The target is an IrrE N-terminal-like domain-containing protein from Candidatus Saccharibacteria.

Target sequence, possibly a single domain of the protein: MTSLIDRLRHDYPQFVFCPGQTAHWAPDGRTIYYDRDDLTTLHELGHALLGHDTYRQDAELLQIERQAWLKAQQIAPHYGLSISDEVIEQALDSYRDWLHARSICPKCGQTGWQSRVDLTYTCPNCGSHWTANSAKRTTLRRYLVNRSKDQ

Starting minibinder, 67 residues: MTEEEREKMIKEIKEKLKKVDPEIYDPLLEIIEVQLYYAKKKQGKMDDDTLREMLEDIIKLIDYALQ

Predicted complex (target, then binder):
Amino acid sequence: MTSLIDRLRHDYPQFVFCPGQTAHWAPDGRTIYYDRDDLTTLHELGHALLGHDTYRQDAELLQIERQAWLKAQQIAPHYGLSISDEVIEQALDSYRDWLHARSICPKCGQTGWQSRVDLTYTCPNCGSHWTANSAKRTTLRRYLVNRSKDQ
Amino acid sequence: MTEEEREKMIKEIKEKLKKVDPEIYDPLLEIIEVQLYYAKKKQGKMDDDTLREMLEDIIKLIDYALQ
């Protein structure tokens, strides 16, 4: 019986497929790191096919992850697999948690908007400014910015 | 809040979203959807006053993002 990885290597010779502790897409080497979960493997192929690289605003990561899951869902039947909408929504919940924690105003609790220019959040209710650390897997830290927006 | 009031605020939100630059539209929708996700998670079912405040906050967010 031909494995999913063997089939993917045949169908997508433009990508490198390597086993990994966690599945991820590495755009610099056009490398899909796969694990034992076939659906997660297809998710990373989704990133590869869509040419995902970097993002600017935090909300774009949620878009990027949603797009990769939708692409994987489209591809899955070709390999005898299916990805339900419920699986996709459950997978996105951790990104929703992450985005929520970063985007709520540390002073008043309302949702802030992240500038496309300098990536600073601003609360439209109280005017607070803050940034969040970039580490996805470490404890969230937010740093209030003590200066008003420049003229 | 009445169903009529809710529909009016939702219509206002939809009309403002039509004016949003394509580059900020999708990120803005994601932030709004996350806000809604957490409001539902916190309460299960929102009472009318909480729903009104949330819709007002969404309008503020959109107005700020549009400037």
């Amino acid at each position: 019986m031909t494995s999913l990885i063997d089939r993917l290597r045949h169908d997508y010779p433009q990508f490198v497929f390597c086993p990994g502790q966690t599945a991820h897409w590495a755009p610099d080497g056009r490398t899909i790191y796969y694990d034992r979960d076939d659906l997660t493997t297809l998710h990373e192929l989704g990133h590869a096919l869509l040419g995902h690289d970097t993002y600017r605003q935090d909300a774009e990561l949620l878009q990027i992850e949603r797009q990769a899951w939708l692409k994987a869902q489209q591809i899955a039947p070709h390999y005898g697999l299916s990805i339900s909408d419920e699986v996709i929504e459950q997978a996105l919940d951790s990104y929703r948690d992450w985005l929520h924690a970063r985007s709520i105003c540390p002073k008043c609790g309302q949702t802030g908007w992240q500038s496309r220019v300098d990536l600073t959040y601003t609360c439209p209710n109280c005017g607070s400014h803050w940034t969040a650390n970039s580490a996805k897997r470490t404890t969230l830290r937010r740093y209030l910015v003590n200066r008003s927006k420049d003229q | 809040m009445t169903e009529e009031e809710r529909e009016k605020m939702i219509k206002e939100i939809k009309e403002k979203l039509k004016k949003v630059d394509p580059e900020i539209y999708d990120p803005l929708l994601e932030i709004i959807e996350v806000q809604l996700y957490y409001a539902k998670k916190k309460q299960g079912k929102m009472d009318d006053d909480t729903l009104r405040e949330m819709l007002e906050d969404i309008i503020k967010l959109i107005d700020y993002a549009l400037q």

Every structure and binding outcome here is a computed prediction, and nothing has been measured.

## Variant 1: Leu61Glu

The starting sequence is the first working design. Its Leu61, on helix 3, rests against the target's Trp113. Swapping it for glutamate brings a large predicted loss. No reliable binding arrangement emerges, so there are no new contacts to inspect, but a carboxylate is probably a poor substitute for leucine against an aromatic ring.

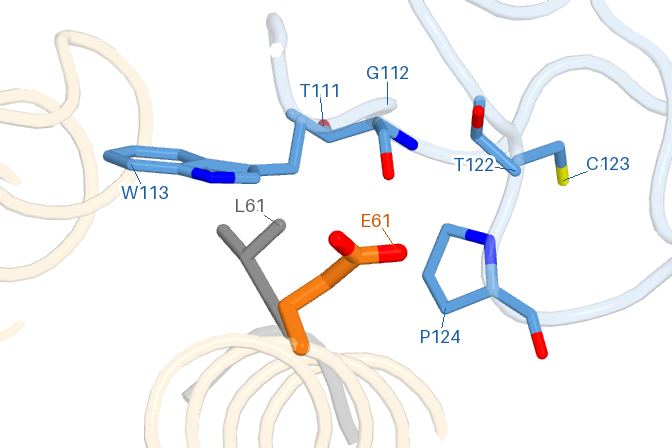
Leu61Glu is overlaid on the earlier pose, with the old side chain in gray, the new one in orange and target residues, including Trp113 and Pro124, in blue. Here and below, any dashes link polar atoms that lie close in one sampled model; the text follows the consensus of the predictions, so the two can differ.

## Variant 2: Glu30Arg + Tyr64Asp

Glu30, on binder helix 2, touches target Leu62 and Gln63 and forms a salt bridge with Arg66. Tyr64, on helix 3, lies against target Trp113, Thr122 and Pro124. The predicted loss is large, and the binder cannot be placed with confidence. Arginine may repel Arg66, and aspartate gives up an aromatic surface; either could contribute.

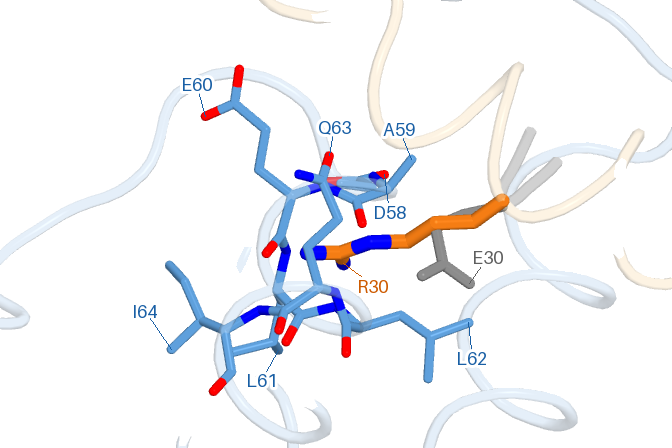
Glu30Arg is overlaid on the earlier pose beside target Ala59, Leu62 and Gln63.

## Variant 3: Glu23Arg

Glu23, on helix 2, holds target Arg116 through a salt bridge and a backbone hydrogen bond. Reversing its charge gives a predicted loss. The binder adopts a different pose, with Arg23 only grazing target Glu89 and Arg96. The acidic side chain likely helps to position the binder at Arg116.

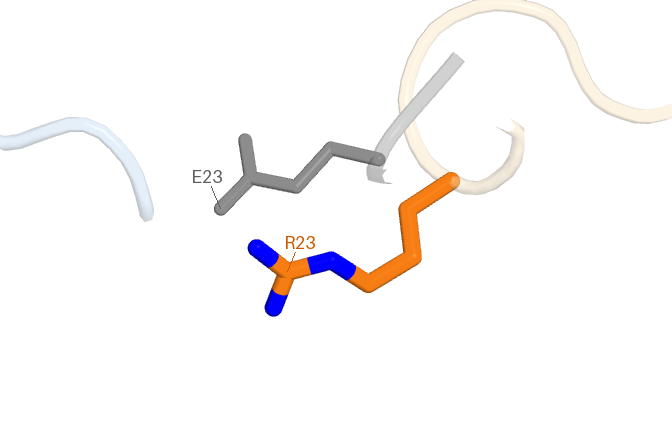
Glu23Arg is shown with the old binder laid onto the new pose and no target residue near enough to draw.

## Variant 4: Glu23Lys + Leu61Asp

These swaps replace the binder's salt-bridge partner for target Arg116 and one of its contacts with target Trp113. Together they produce a large predicted loss, leaving no trustworthy pose. This agrees with the single swaps, in which a positive charge at 23 and a negative charge at 61 are each unfavorable.

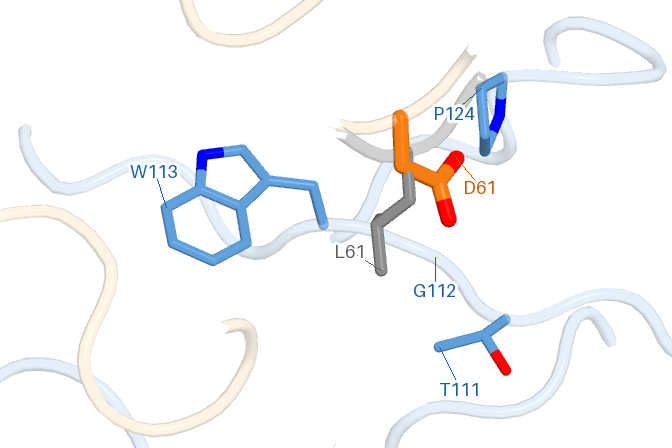
Leu61Asp is overlaid on the earlier pose near target Thr111, Gly112, Trp113 and Pro124.

## Variant 5: Ile24Val + Gln35Glu

On helix 2, Ile24 sits against target Trp113 and Arg116, while Gln35 just brushes target Thr111. The result is a predicted loss. Val24 keeps Trp113 but no longer reaches Arg116, and Glu35 both leans on Thr111 and hydrogen bonds to it. Reduced packing at 24 or the cost of partly burying a charge at 35 may outweigh that new bond.

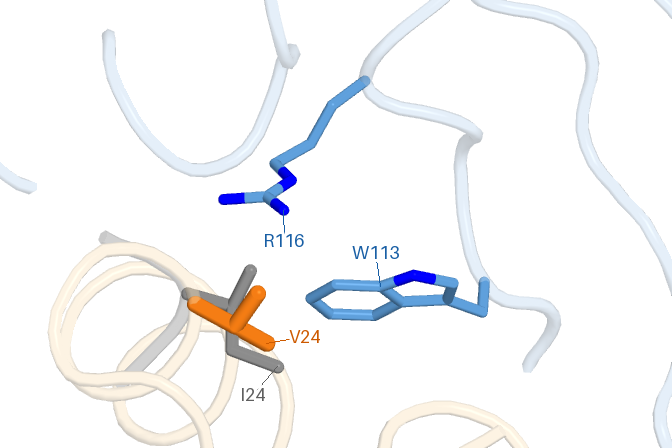
Ile24Val appears beside target Trp113 and Arg116.

## Variant 6: Glu30Thr + Val34Ala

Binder Glu30 meets target Leu62, Gln63 and Arg66, and Val34, a turn further along helix 2, meets target Arg96, Leu99 and His100. Shrinking both leaves predicted binding about level, and neither swap is kept. Thr30 gives up the Arg66 salt bridge but reaches target Ala59, while Ala34 loses His100. Binder Asp26 adds a backbone hydrogen bond with Gln63. The lost contacts are apparently either minor or offset by the new ones.

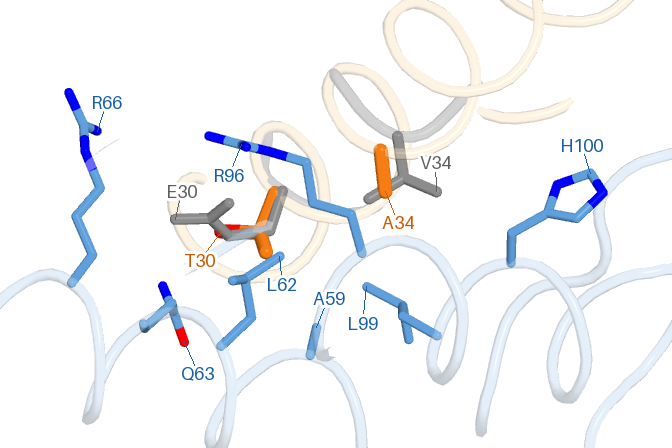
Glu30Thr + Val34Ala is shown among target residues including Ala59, Arg66, Leu99 and His100.

## Variant 7: Glu23Gly + Ile31Asn

Binder Glu23 pairs with target Arg116, and Ile31, on the same helix, nestles among target Leu99, Thr111 and Trp113. A large predicted loss follows, with no convincing complex. Glycine removes the charge and tends to loosen a helix, while asparagine puts a polar amide in a mostly nonpolar spot. Their effects cannot be separated here.

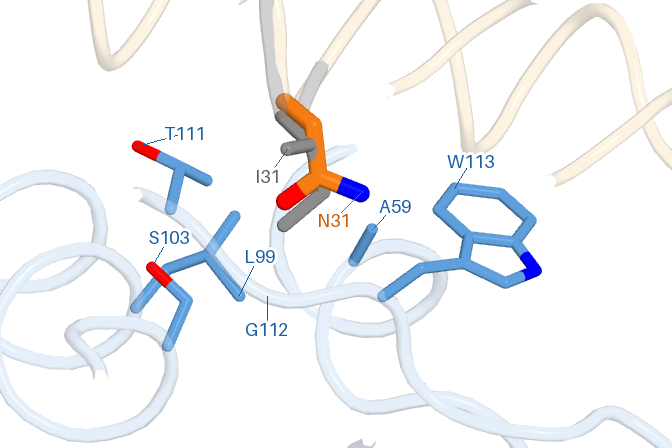
Ile31Asn is shown with target residues including Leu99, Thr111 and Trp113.

## Variant 8: Leu61Tyr

Here the binder leucine beside target Trp113 becomes aromatic. The predicted loss is large. Tyr61 contacts target Thr111, Gly112 and Trp113 and hydrogen bonds to the Gly112 backbone, but the binder shifts and its Glu23 loses the backbone hydrogen bond with target Arg116. The ring probably needs more room than this site offers, so its local contacts come at the expense of the overall fit.

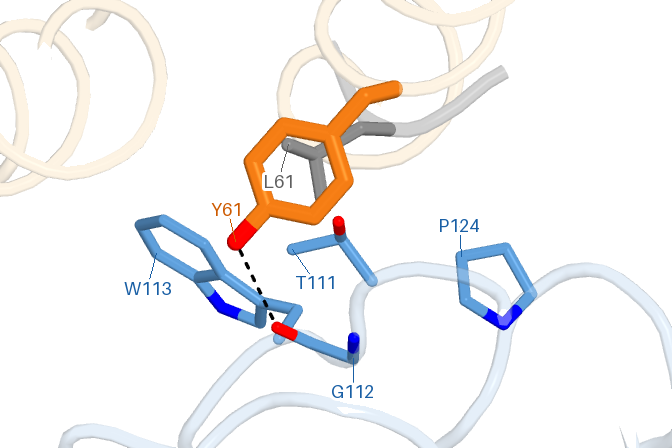
Leu61Tyr appears next to target Thr111, Gly112, Trp113 and Pro124.

## Variant 9: Asp57Tyr + Tyr64Phe

On helix 3, Asp57 touches target Gln110, and Tyr64 covers target Trp113, Thr122 and Pro124. The pair yields a predicted gain and becomes the working design. Tyr57 keeps Gln110, adds packing against target Thr111 and hydrogen bonds to its backbone. Phe64 retains its predecessor's partners, suggesting that the ring matters more than the hydroxyl. Binder Lys60 trades a hydrogen bond with target Asn125 for contact with Pro124, binder Pro27 meets target Gln57, and binder Leu61 eases away from Trp113. The longer reach of Tyr57 is a plausible cause, but neither swap is tested alone.

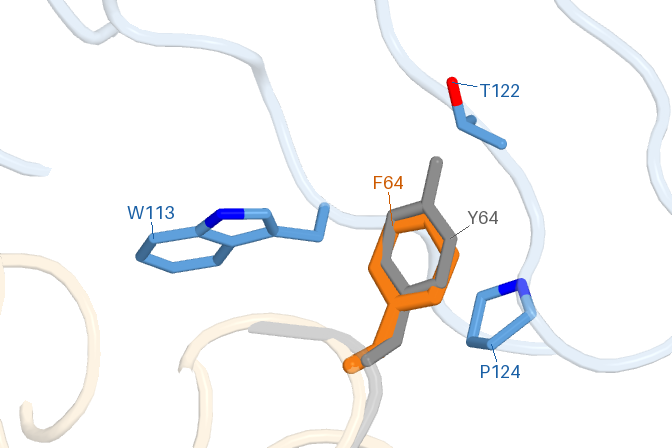
Tyr64Phe is shown against target Trp113, Thr122 and Pro124.

## Variant 10: Leu61Ala

In the new working design, Leu61 only skims target Thr111, Gly112 and Pro124. Trimming it to alanine causes a large predicted loss, and no dependable pose remains. Such light contacts do not explain so strong an effect. Leucine may fill space at the interface or support the packing of the binder's own helices.

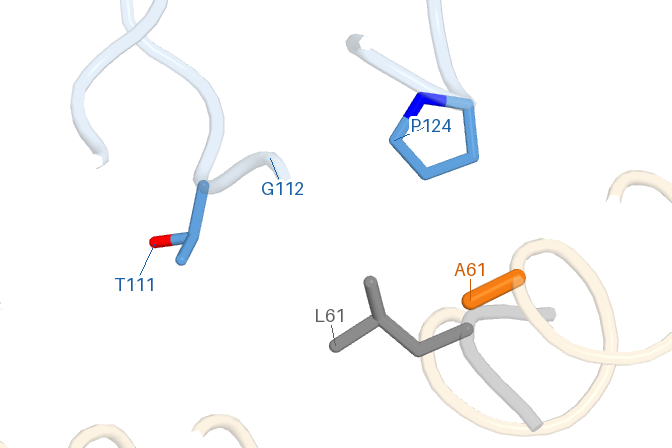
Leu61Ala appears near target Thr111, Gly112 and Pro124.

## Variant 11: Gln35Ile

Gln35, on helix 2, makes only glancing contact with target Thr111. Isoleucine delivers a predicted gain and joins Tyr57 and Phe64 in the working design. Ile35 settles against Thr111, binder Ile31 regains that same partner, and binder Leu61 returns to target Trp113. A branched nonpolar side chain likely suits threonine's methyl group and tightens the surrounding hydrophobic cluster.

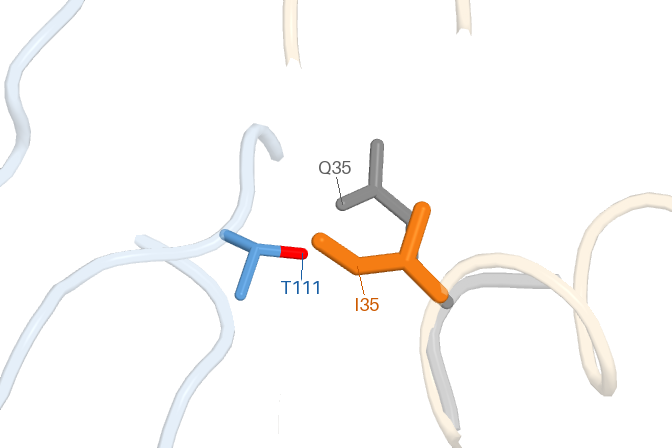
Gln35Ile is shown beside target Thr111.

## Variant 12: Ile31Met

Binder Ile31 lies among target Leu99, Thr111 and Trp113. With methionine, predicted binding is essentially unchanged, so isoleucine stays. Met31 keeps Leu99 and Trp113 and exchanges Thr111 for target Ala59, while binder Ile24 and Leu61 slip off target Arg116 and Pro124, respectively. Nonpolar character seems to matter more here than exact shape.

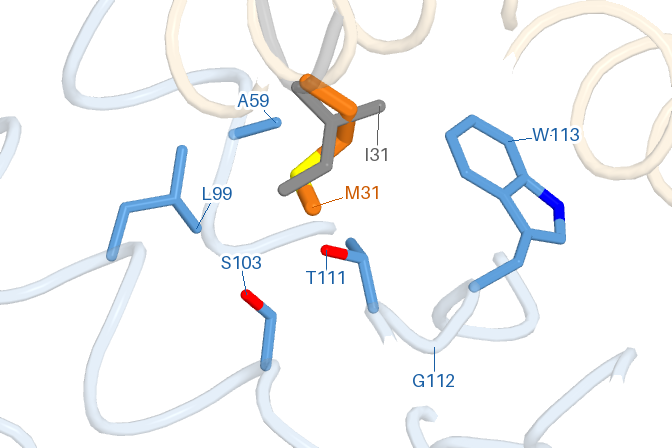
Ile31Met is shown among target residues including Ala59, Leu99, Thr111 and Trp113.

## Variant 13: Asp26Glu + Glu33Arg

On helix 2, Asp26 touches and hydrogen bonds to target Gln63. Binder Glu33 forms salt bridges with target Arg66 and Arg96 but also sits near the target's like-charged Glu89. Neither a gain nor a loss is predicted, and the working design stands. Glu26 keeps the Gln63 contact without the hydrogen bond, and Arg33 lies against Arg66 despite their shared charge. New contacts, including a hydrogen bond from binder Tyr38 to the backbone of target Asp97, may make up for the missing bridges.

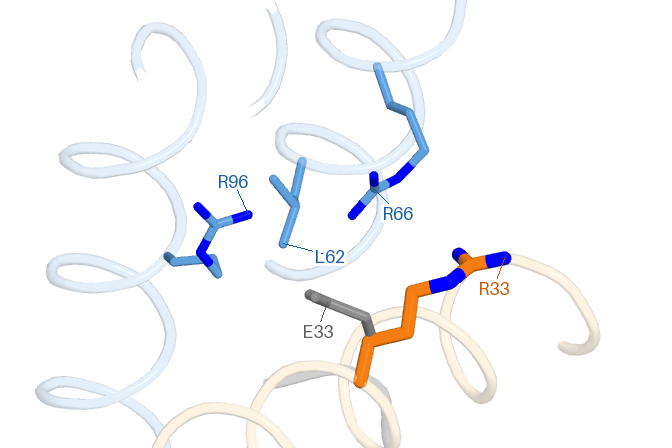
Glu33Arg, from the double swap, appears with target Leu62, Arg66 and Arg96.

## Variant 14: Glu33Arg

This variant isolates the charge reversal at binder Glu33, the partner of target Arg66 and Arg96. Predicted binding again holds steady, and the swap is not adopted. Arg33 sits near Arg66 with both salt bridges gone, and binder Tyr38 again bonds to the backbone of target Asp97. The bridges may be worth little overall, perhaps because nearby target Glu89 partly cancels the attraction.

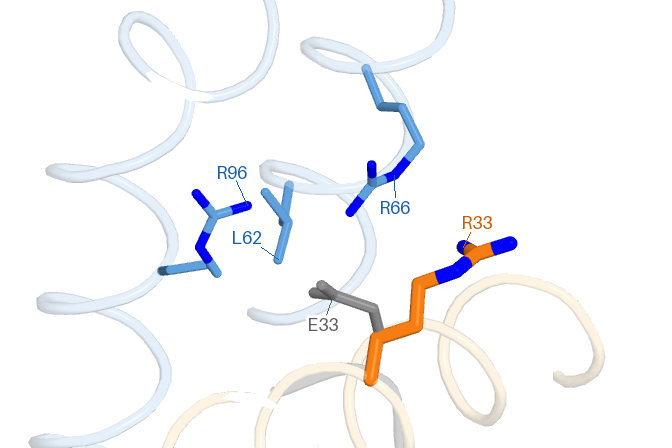
Glu33Arg alone is shown with target Leu62, Arg66 and Arg96.

## Variant 15: Glu30Leu

Binder Glu30 rests on target Leu62 and Gln63 and pairs with target Arg66. Leucine is about neutral for predicted binding and is not carried forward. Like threonine earlier, it touches target Ala59, Leu62 and Gln63 without a salt bridge. Binder Tyr37 meanwhile moves its hydrogen bond from target Asp93 to Asp97. Packing appears able to stand in for charge pairing at position 30.

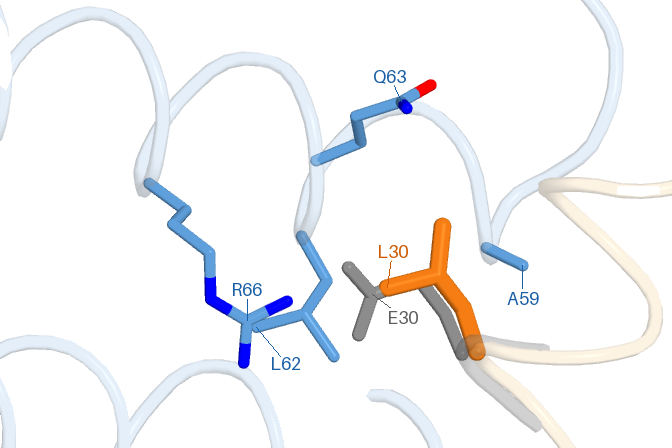
Glu30Leu appears beside target Ala59, Leu62, Gln63 and Arg66.

## Variant 16: Ile24Glu + Lys42Tyr

Binder Ile24 contacts target Trp113 and Arg116, whereas Lys42, further along helix 2, has no consistent target partner. This variant shows a large predicted loss. The pose shifts, Glu24 leaves Trp113 and scarcely reaches Arg116, and binder Glu23 loses its salt bridge there. Tyr42 finds no steady partner either. A charge at the nonpolar position 24 is the likelier cause, though an effect of Tyr42 cannot be excluded.

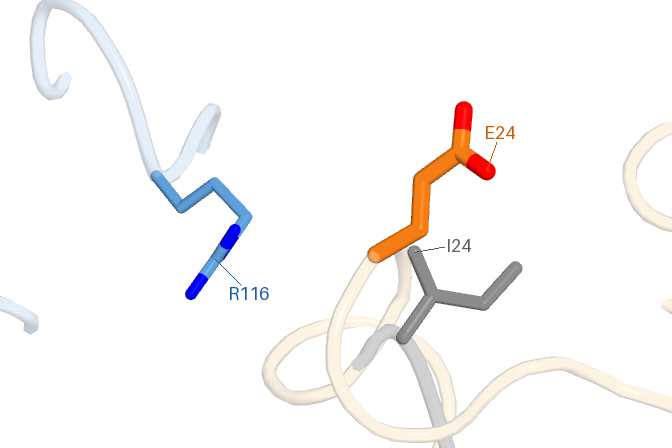
Ile24Glu is shown near target Arg116, with the old binder laid onto the new pose.

## Variant 17: Val34Trp

Binder Val34 fits against target Arg96, Leu99 and His100. Tryptophan leads to a large predicted loss. It keeps Leu99 and His100 and reaches target Ala59 and Ser103, but leaves Arg96. Nearby, binder Glu30, Ile31 and Glu33 lose their respective interactions with target Gln63, Thr111 and Arg66. Since alanine is tolerated in variant 6, excess bulk is the probable problem.

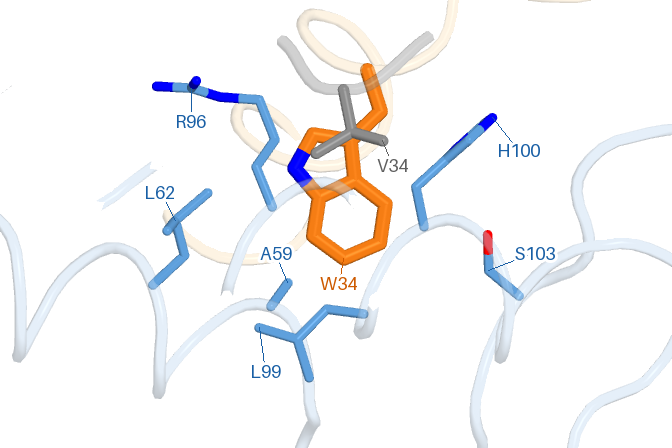
Val34Trp is shown among target residues including Arg96, Leu99, His100 and Ser103.

## Variant 18: Pro27His

Pro27, on helix 2, sits against target Gln57 and Glu60. The swap gives a large predicted loss, even though His27 hydrogen bonds to Gln57 and touches target Ala59 and Trp113. Binder Ile24, Asp26 and Ile31 lose their packing with target Arg116, Gln63 and Thr111, respectively. Compact proline may allow a close approach, or set a local helix shape, that histidine cannot reproduce.

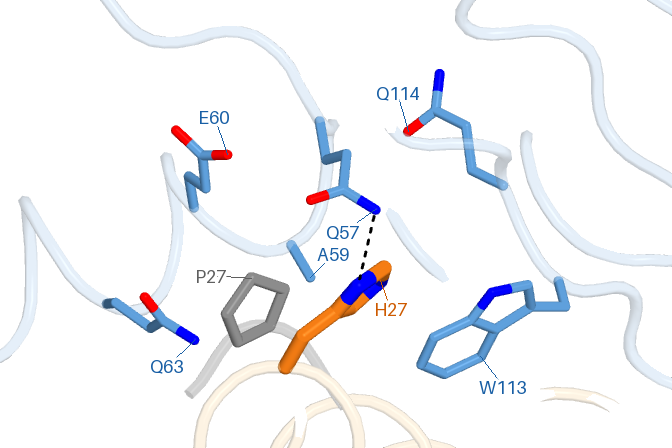
Pro27His appears with target residues including Gln57, Ala59, Glu60 and Trp113.

## Variant 19: Pro27Arg + Tyr38Phe

Binder Pro27 touches target Gln57 and Glu60. Tyr38, also on helix 2, lies against target Arg96, Asp97 and His100 and hydrogen bonds to Asp97. The outcome is a large predicted loss. Arg27 gains a salt bridge with Glu60 and a hydrogen bond to Gln57, but binder Glu23 and Asp26 lose packing with target Arg116 and Gln63. Phe38 gives up Arg96 and the hydrogen bond. Replacing proline may again disturb its neighbors, although the missing hydroxyl could also count.

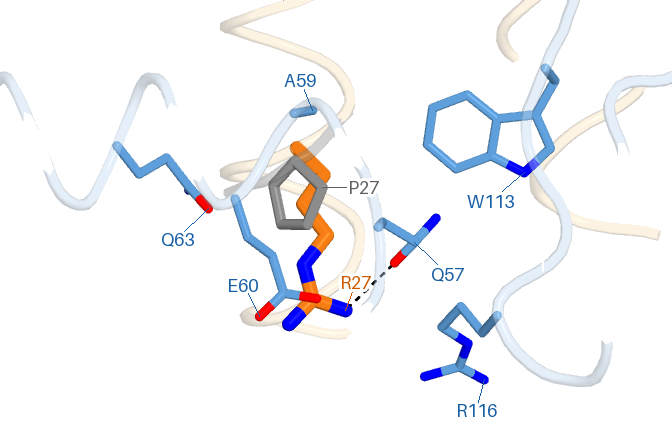
Pro27Arg is shown with target residues including Gln57, Ala59 and Glu60.

## What the predictions favor

The best design overall is variant 11, which carries Gln35Ile + Asp57Tyr + Tyr64Phe. It has a confidently modelled interface and a large predicted gain over the start.

Final sequence: MTEEEREKMIKEIKEKLKKVDPEIYDPLLEIIEVILYYAKKKQGKMDDDTLREMLEYIIKLIDFALQ

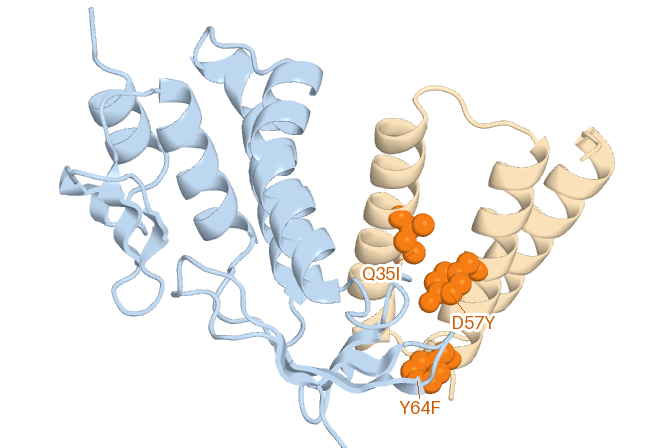
The whole final complex shows the target in pale blue and the binder in pale orange, with the side chains from Gln35Ile + Asp57Tyr + Tyr64Phe as orange spheres.

The predictions favor a binder whose helices 2 and 3 surround target Trp113 with nonpolar side chains, supplied here by Ile24, Leu28, Ile31, Leu61, Phe64 and Ala65. Leucine is preferred at 61 over every smaller, larger or acidic replacement tried, while 31 accepts isoleucine or methionine. Extending this patch toward target Thr111 is favored, through isoleucine at 35 and through tyrosine at 57 paired with phenylalanine at 64.

Around that core, the modelled binder does best with glutamate at 23 facing target Arg116, proline at 27 and a small nonpolar residue at 34. Its Tyr37, Tyr38 and Lys41 meet target Asp93, Arg96 and Asp97, though their individual worth is untested. The salt bridges from binder positions 30 and 33 can each be given up at little predicted cost.

The predictions argue against charged or strongly polar side chains in the Trp113 cluster, a positive charge at binder position 23, and extra bulk at 27, 34 or 61. At those last three positions, larger residues make new contacts of their own, but interactions elsewhere are lost and predicted binding falls sharply.